# Mutating a nanobody against the RelE toxin

A phenylalanine projects from a helix of RelE, and the starting nanobody gathers valine and isoleucine side chains around its ring. The target, an addiction module toxin from the Terrabacteria group, surrounds this residue with a hydrophobic patch edged by charges. The structures here are models, and every effect on binding is a computed judgment of the modelled interface rather than a measurement.

Target sequence: MPEFQLVPSKRFEDDFRELPKKIQSQVLKALDRIKTDPYHGQKLRGVKIGQYRYRVGDYRIRYDIERLAIYLHVVRHRSEVYRK

Starting nanobody: QLQLVESGGGLVQPGGSLRLSCAASGFVLVIFPMAWVRQPHGKGLEYIATININEDNKWYSDSVKGRFTISRDNAKNTLYLQMNSLKPEDTAMYYCAKTKNSARSLSQIEYKGQGTQVTVSS

Numbering runs sequentially along each chain, with no antibody scheme. The nanobody's CDR1 lies over that phenylalanine, Phe16, and the nearby target residues Pro8, Phe12 and Glu13. CDR2 meets target Leu6, Leu31 and Asp32, while CDR3 reaches target Glu3 and Gln5.

## 1. Asn52→Ser

Asn52→Ser is predicted to be neutral, so the starting design remains the running best. The CDR2 asparagine only grazes target Asp32 and Lys35, and the shorter serine makes no lasting contact. There seems to be little to lose by trimming this side chain.

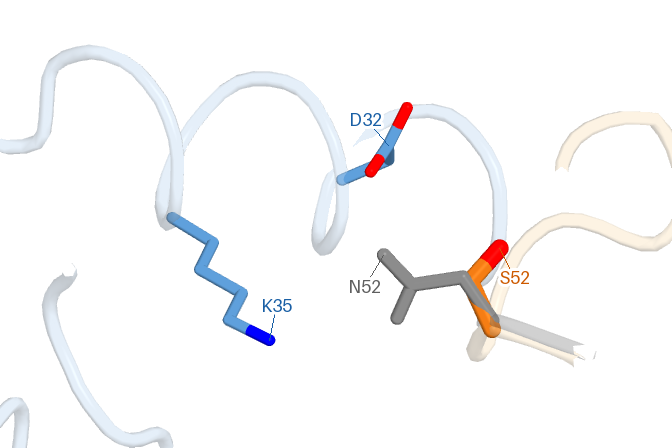
Asn52→Ser beside target Asp32 and Lys35, with the old side chain in gray, the new one in orange and target residues in blue. Only one of the repeated predictions is pictured each time, with dashes for its possible hydrogen bonds; the description keeps to bonds found in a majority of the models.

## 2. Phe32→Tyr

The Phe32→Tyr mutant is a better predicted binder and becomes the running best. The CDR1 ring still rests on target Pro8, but now also lies against target Glu13 and hydrogen-bonds to it. Offering a hydroxyl to that carboxylate probably accounts for the gain, even though binder Ile31 loses touch with target Leu28.

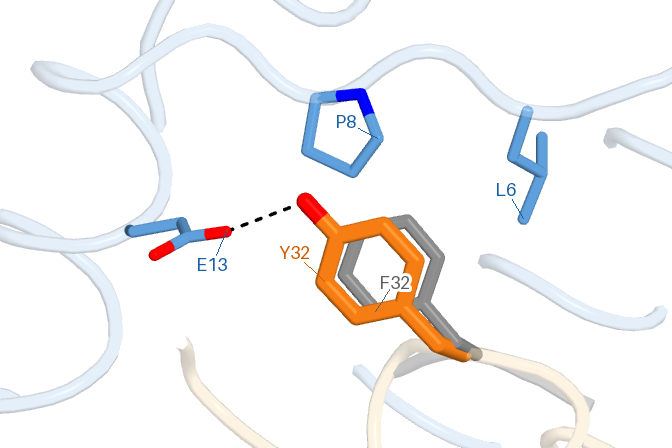
Phe32→Tyr with target Leu6, Pro8 and Glu13.

## 3. Val28→Leu

With Val28→Leu, predicted binding is weaker, and valine stays. Both side chains sit against Glu13, Phe16 and Arg17 on the target helix, but the mutant lacks the backbone hydrogen bond to Glu13. Binder Tyr32 also stops packing against that glutamate, which suggests that the longer leucine nudges CDR1 out of place.

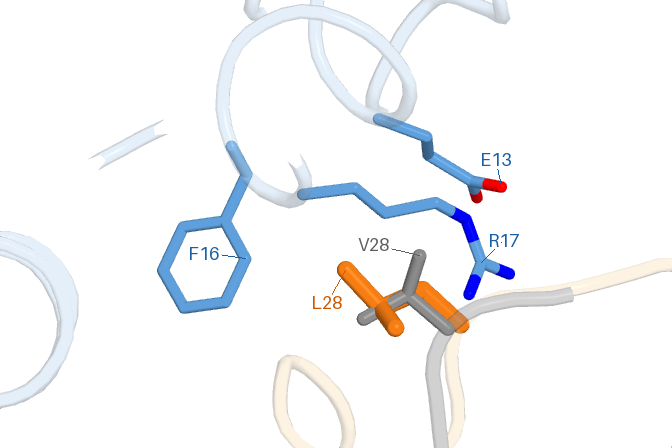
Val28→Leu beside target Glu13, Phe16 and Arg17.

## 4. Tyr32→Asn

Tyr32→Asn is predicted to be strongly deleterious and is dropped. Asparagine still hydrogen-bonds to target Glu13, but gives up the ring's packing against that residue and Pro8. Backbone hydrogen bonds from binder Val28 to target Glu13 and from binder Ser102 to target Glu3 go too. A polar group alone apparently cannot replace the ring.

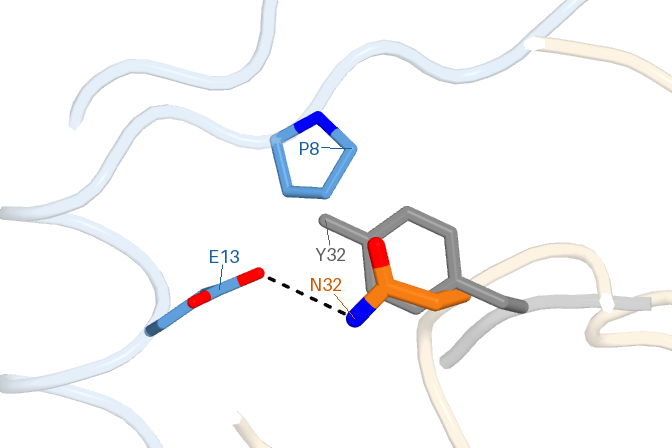
Tyr32→Asn with target Pro8 and Glu13.

## 5. Ile31→Val

The Ile31→Val mutant is expected to be a far weaker binder, so isoleucine is retained. It sits at the heart of the site, among target Pro8, Phe12, Glu13, Phe16 and Leu31. With valine, the nanobody cannot be placed reliably. The shorter side chain may underfill the patch, though there is no trustworthy structure to show it.

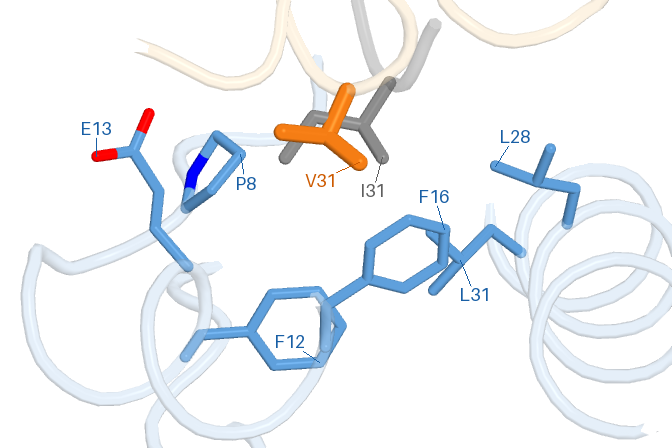
Ile31→Val amid target Pro8, Phe12, Glu13, Phe16, Leu28 and Leu31.

## 6. Asn57→Ser

Asn57→Ser leaves predicted binding about the same and is not carried forward. This CDR2 asparagine merely brushes target Asp32, and serine finds no consistent partner, as one might expect at the fringe of an interface.

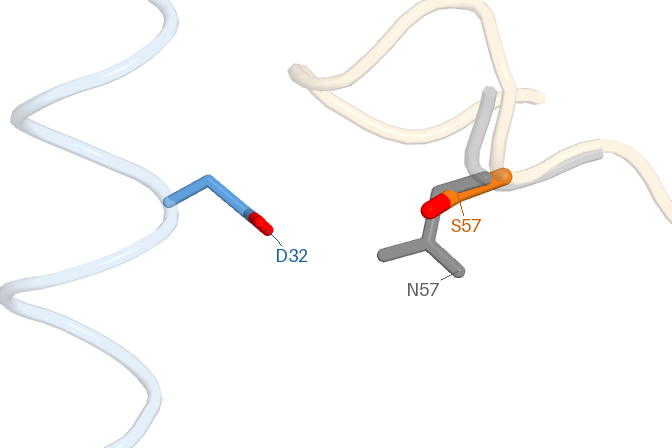
Asn57→Ser near target Asp32.

## 7. Val28→Arg

Val28→Arg is predicted to destabilize the complex severely, and the running best stands. Valine fits against target Glu13, Phe16 and Arg17, whereas the mutant yields no dependable binding geometry. Arginine could in principle pair with the glutamate, but its length and the like charge of target Arg17 probably count for more.

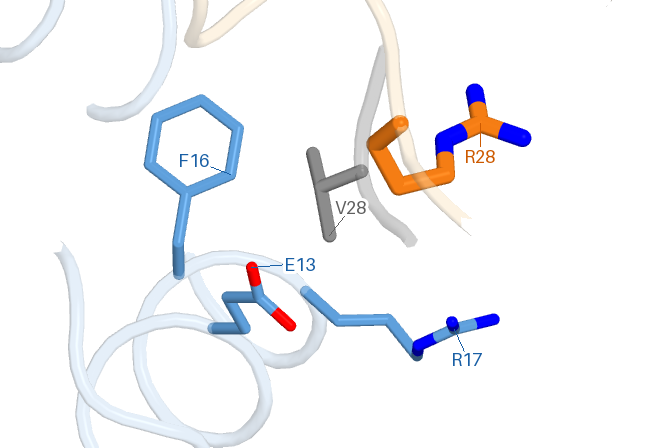
Val28→Arg with target Glu13, Phe16 and Arg17.

## 8. Val30→Tyr

Val30→Tyr gives a much poorer predicted binder and is set aside. The CDR1 valine nestles against target Phe16 and Leu28. The mutant's position on RelE is too uncertain to read contacts from, but a plausible explanation is that a phenol ring overfills a space suited to a small aliphatic group.

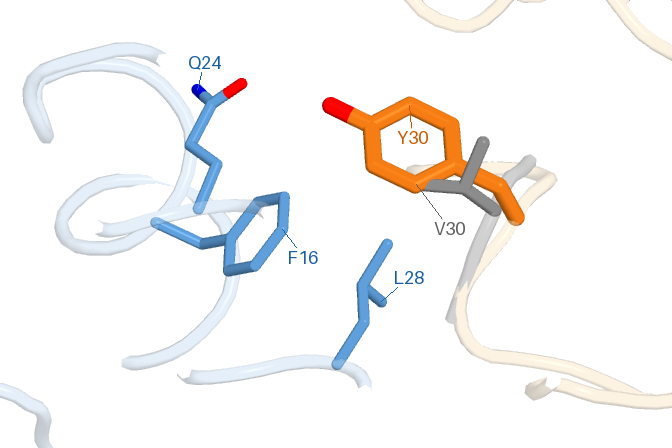
Val30→Tyr beside target Phe16, Gln24 and Leu28.

## 9. Ile31→Leu/Lys100→Leu/Ser102→Trp

Together, Ile31→Leu/Lys100→Leu/Ser102→Trp are predicted to be neutral, leaving the running best unchanged. Leucine at binder position 31 keeps target Phe12, Glu13 and Phe16 but loses target Pro8 and Leu31. In CDR3, Leu100 skims target Gln5 just as lysine does, Trp102 trades serine's hydrogen bonds to target Glu3 for packing, and Asn101 settles against Gln5. Gains and losses may cancel, so no single mutation can be judged.

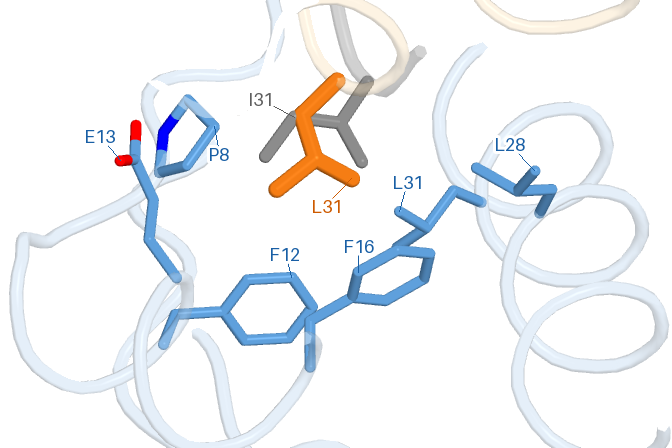
The Ile31→Leu mutation with target Pro8, Phe12, Glu13, Phe16, Leu28 and Leu31.

## 10. Asn54→His

Asn54→His is predicted to be deleterious, so CDR2 keeps its asparagine. That residue leans on target Asp32, and histidine preserves the contact while also reaching Lys29 on the same helix. The contacts do not explain the loss.

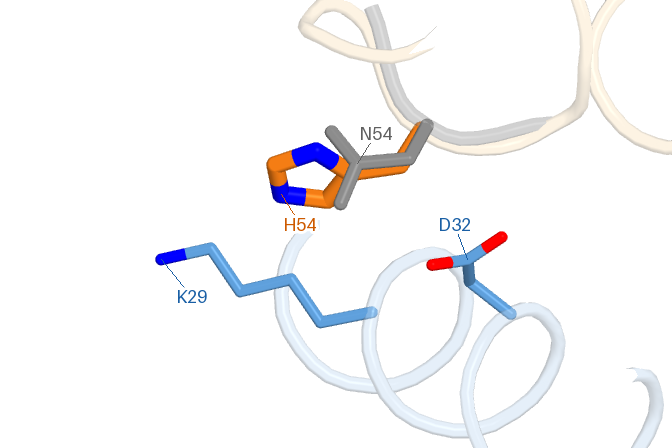
Asn54→His beside target Lys29 and Asp32.

## 11. Tyr32→Val

Predicted binding is far weaker with Tyr32→Val, and tyrosine stays. Valine holds no stable contact, forfeiting the packing against target Pro8 and Glu13 and the hydrogen bond to the latter. Binder Ile31 comes away from Glu13 as well. As with asparagine, the likely problem is the missing reach and flat surface of an aromatic ring.

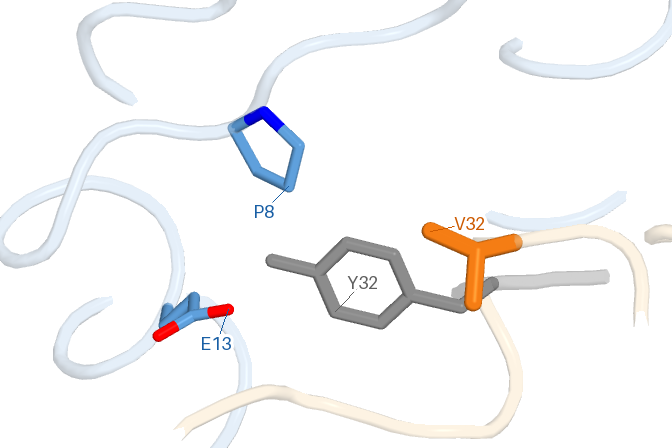
Tyr32→Val with target Pro8 and Glu13.

## 12. Asn101→Thr

Asn101→Thr is predicted to stabilize the complex and joins the running best. Where asparagine hardly reaches target Glu3, threonine packs against both Glu3 and Gln5. Binder Lys100 also closes onto Gln5, although binder Tyr32 loses its packing with target Glu13. The β-branched side chain may help seat CDR3 along the target's N-terminal segment.

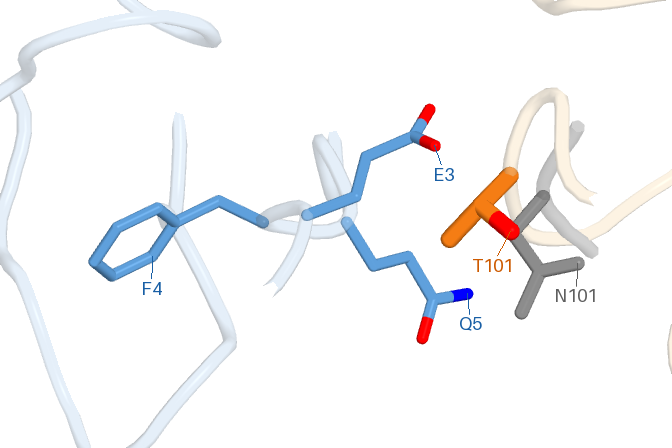
Asn101→Thr alongside target Glu3, Phe4 and Gln5.

## 13. Ser102→Thr

The Ser102→Thr mutant is expected to bind about as well as the running best and does not replace it. Threonine preserves serine's backbone and side-chain hydrogen bonding to target Glu3 and adds some packing there. The extra methyl group seems to fit without contributing much.

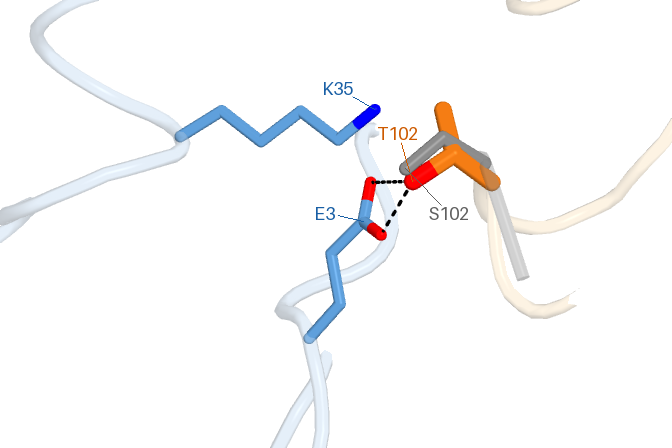
Ser102→Thr with target Glu3 and Lys35.

## 14. Ile31→Leu/Ile53→Val/Ser102→Thr

The Ile31→Leu/Ile53→Val/Ser102→Thr mutant is expected to be a stronger binder, and all three mutations are carried forward. The binder's new Leu31 touches target Pro8, Phe12, Glu13 and Phe16 but lets go of the target's own Leu31. In CDR2, Val53 keeps target Leu6 and Leu31 and adds Asp32, to which binder Asn54 now hydrogen-bonds. Binder Thr102 again adds packing to its hydrogen bonds with target Glu3.

A smaller residue at position 53 may let CDR2 approach the helix more closely. Val53 is never introduced alone, however, so the credit belongs to the combination.

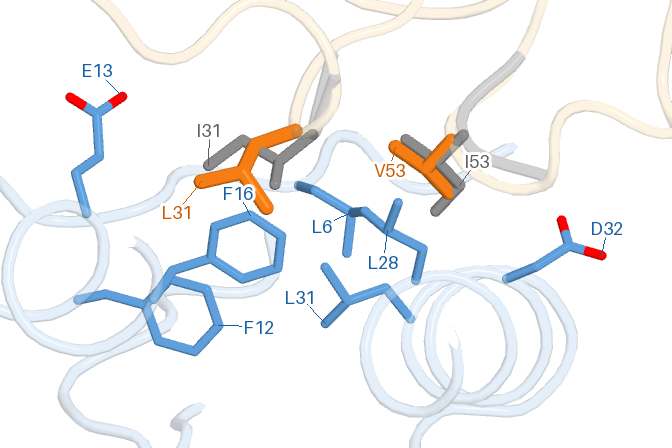
Ile31→Leu/Ile53→Val among target Leu6, Phe12, Glu13, Phe16, Leu28, Leu31 and Asp32.

## 15. Thr101→Asn

The reversion Thr101→Asn makes a poorer predicted binder, so threonine remains. Asparagine contacts target Glu3 but not Gln5, and its neighbors Lys100 and Thr102 lose their packing against Gln5 and Glu3 respectively. Farther off, binder Val53 shifts from target Asp32 to Leu28. This supports the idea that threonine helps position the surrounding loop.

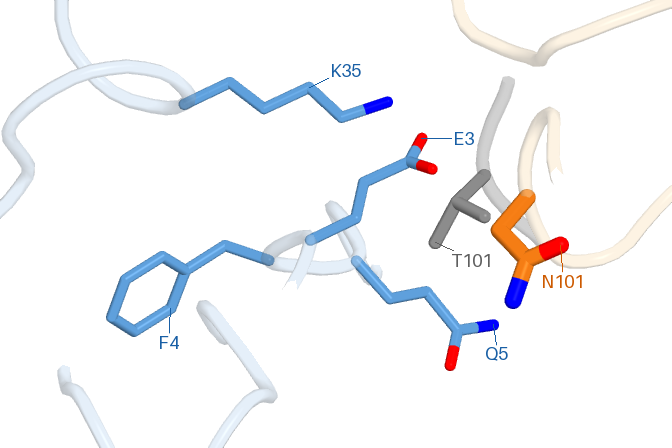
Thr101→Asn with target Glu3, Phe4, Gln5 and Lys35.

## 16. Val53→Thr

Val53→Thr is predicted to destabilize the complex and is not kept. Valine presses against target Leu6, Leu31 and Asp32, while threonine makes only glancing contact with target Leu6, Leu28, Asp32 and Lys35. The side chains are nearly the same shape, so the cost probably comes from putting a hydroxyl against leucines.

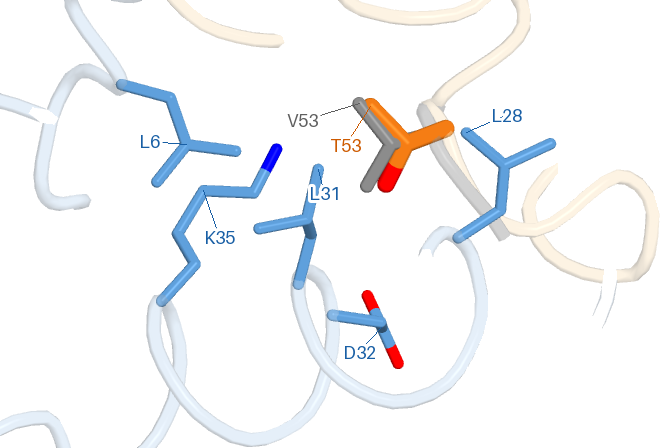
Val53→Thr among target Leu6, Leu28, Leu31, Asp32 and Lys35.

## 17. Asn52→Asp

Asn52→Asp is predicted to be beneficial and enters the running best. In this background the asparagine hydrogen-bonds to target Lys35, and aspartate turns that contact into a salt bridge. The new carboxylate also lies near the like charges of target Glu3 and Asp32, but attraction to the lysine appears to outweigh the repulsion.

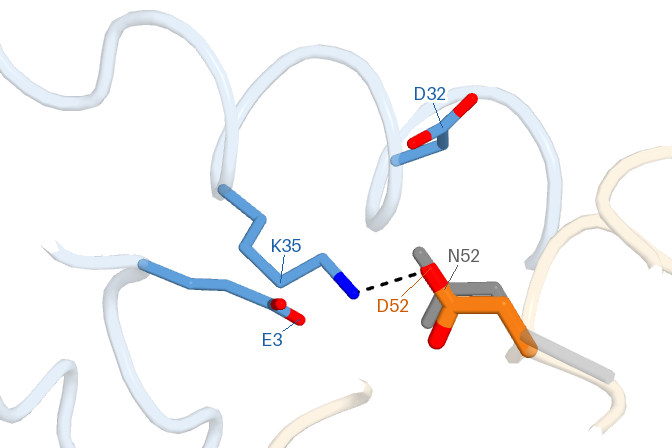
Asn52→Asp beside target Glu3, Asp32 and Lys35.

## What RelE wants from a binder

The best design overall carries Ile31→Leu/Phe32→Tyr/Asn52→Asp/Ile53→Val/Asn101→Thr/Ser102→Thr. It is a far better predicted binder than the start, and its interface is modelled with confidence.

Final nanobody: QLQLVESGGGLVQPGGSLRLSCAASGFVLVLYPMAWVRQPHGKGLEYIATIDVNEDNKWYSDSVKGRFTISRDNAKNTLYLQMNSLKPEDTAMYYCAKTKTTARSLSQIEYKGQGTQVTVSS

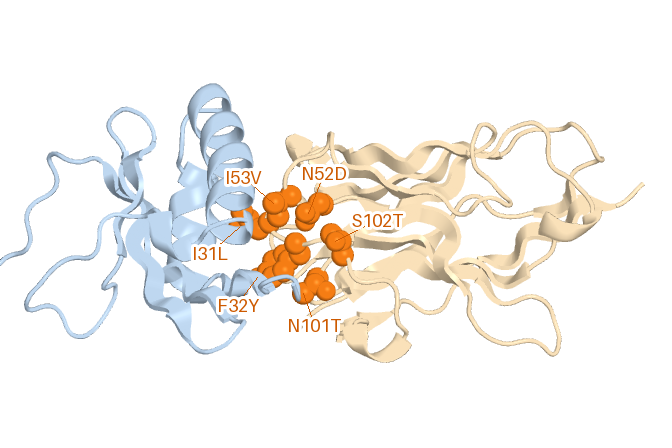
The final complex, with the target in pale blue, the binder in pale orange and side chains that differ from the start as orange spheres.

The predictions favor a closely fitted aliphatic CDR1 around target Phe16: valine at binder positions 28 and 30, and isoleucine or, in the combinations tried, leucine at 31. Binder position 32 does best with an aromatic ring against target Pro8, preferably a tyrosine that also hydrogen-bonds to target Glu13.

In CDR2, they favor a hydrophobic residue at 53 against target Leu6 and Leu31, flanked by Asp52 for target Lys35 and Asn54 for target Asp32. In CDR3, they favor Thr101 against target Glu3 and Gln5, with serine or threonine at 102 both able to hydrogen-bond to Glu3. The nanobody's framework Asn74 hydrogen-bonds to target Gln24, though its contribution is untested.

The largest predicted penalties come from arginine at binder position 28, tyrosine at 30, valine at 31 and loss of the ring at 32. Leucine at 28, threonine at 53, histidine at 54 and asparagine at 101 are predicted to cost less, but are also best avoided.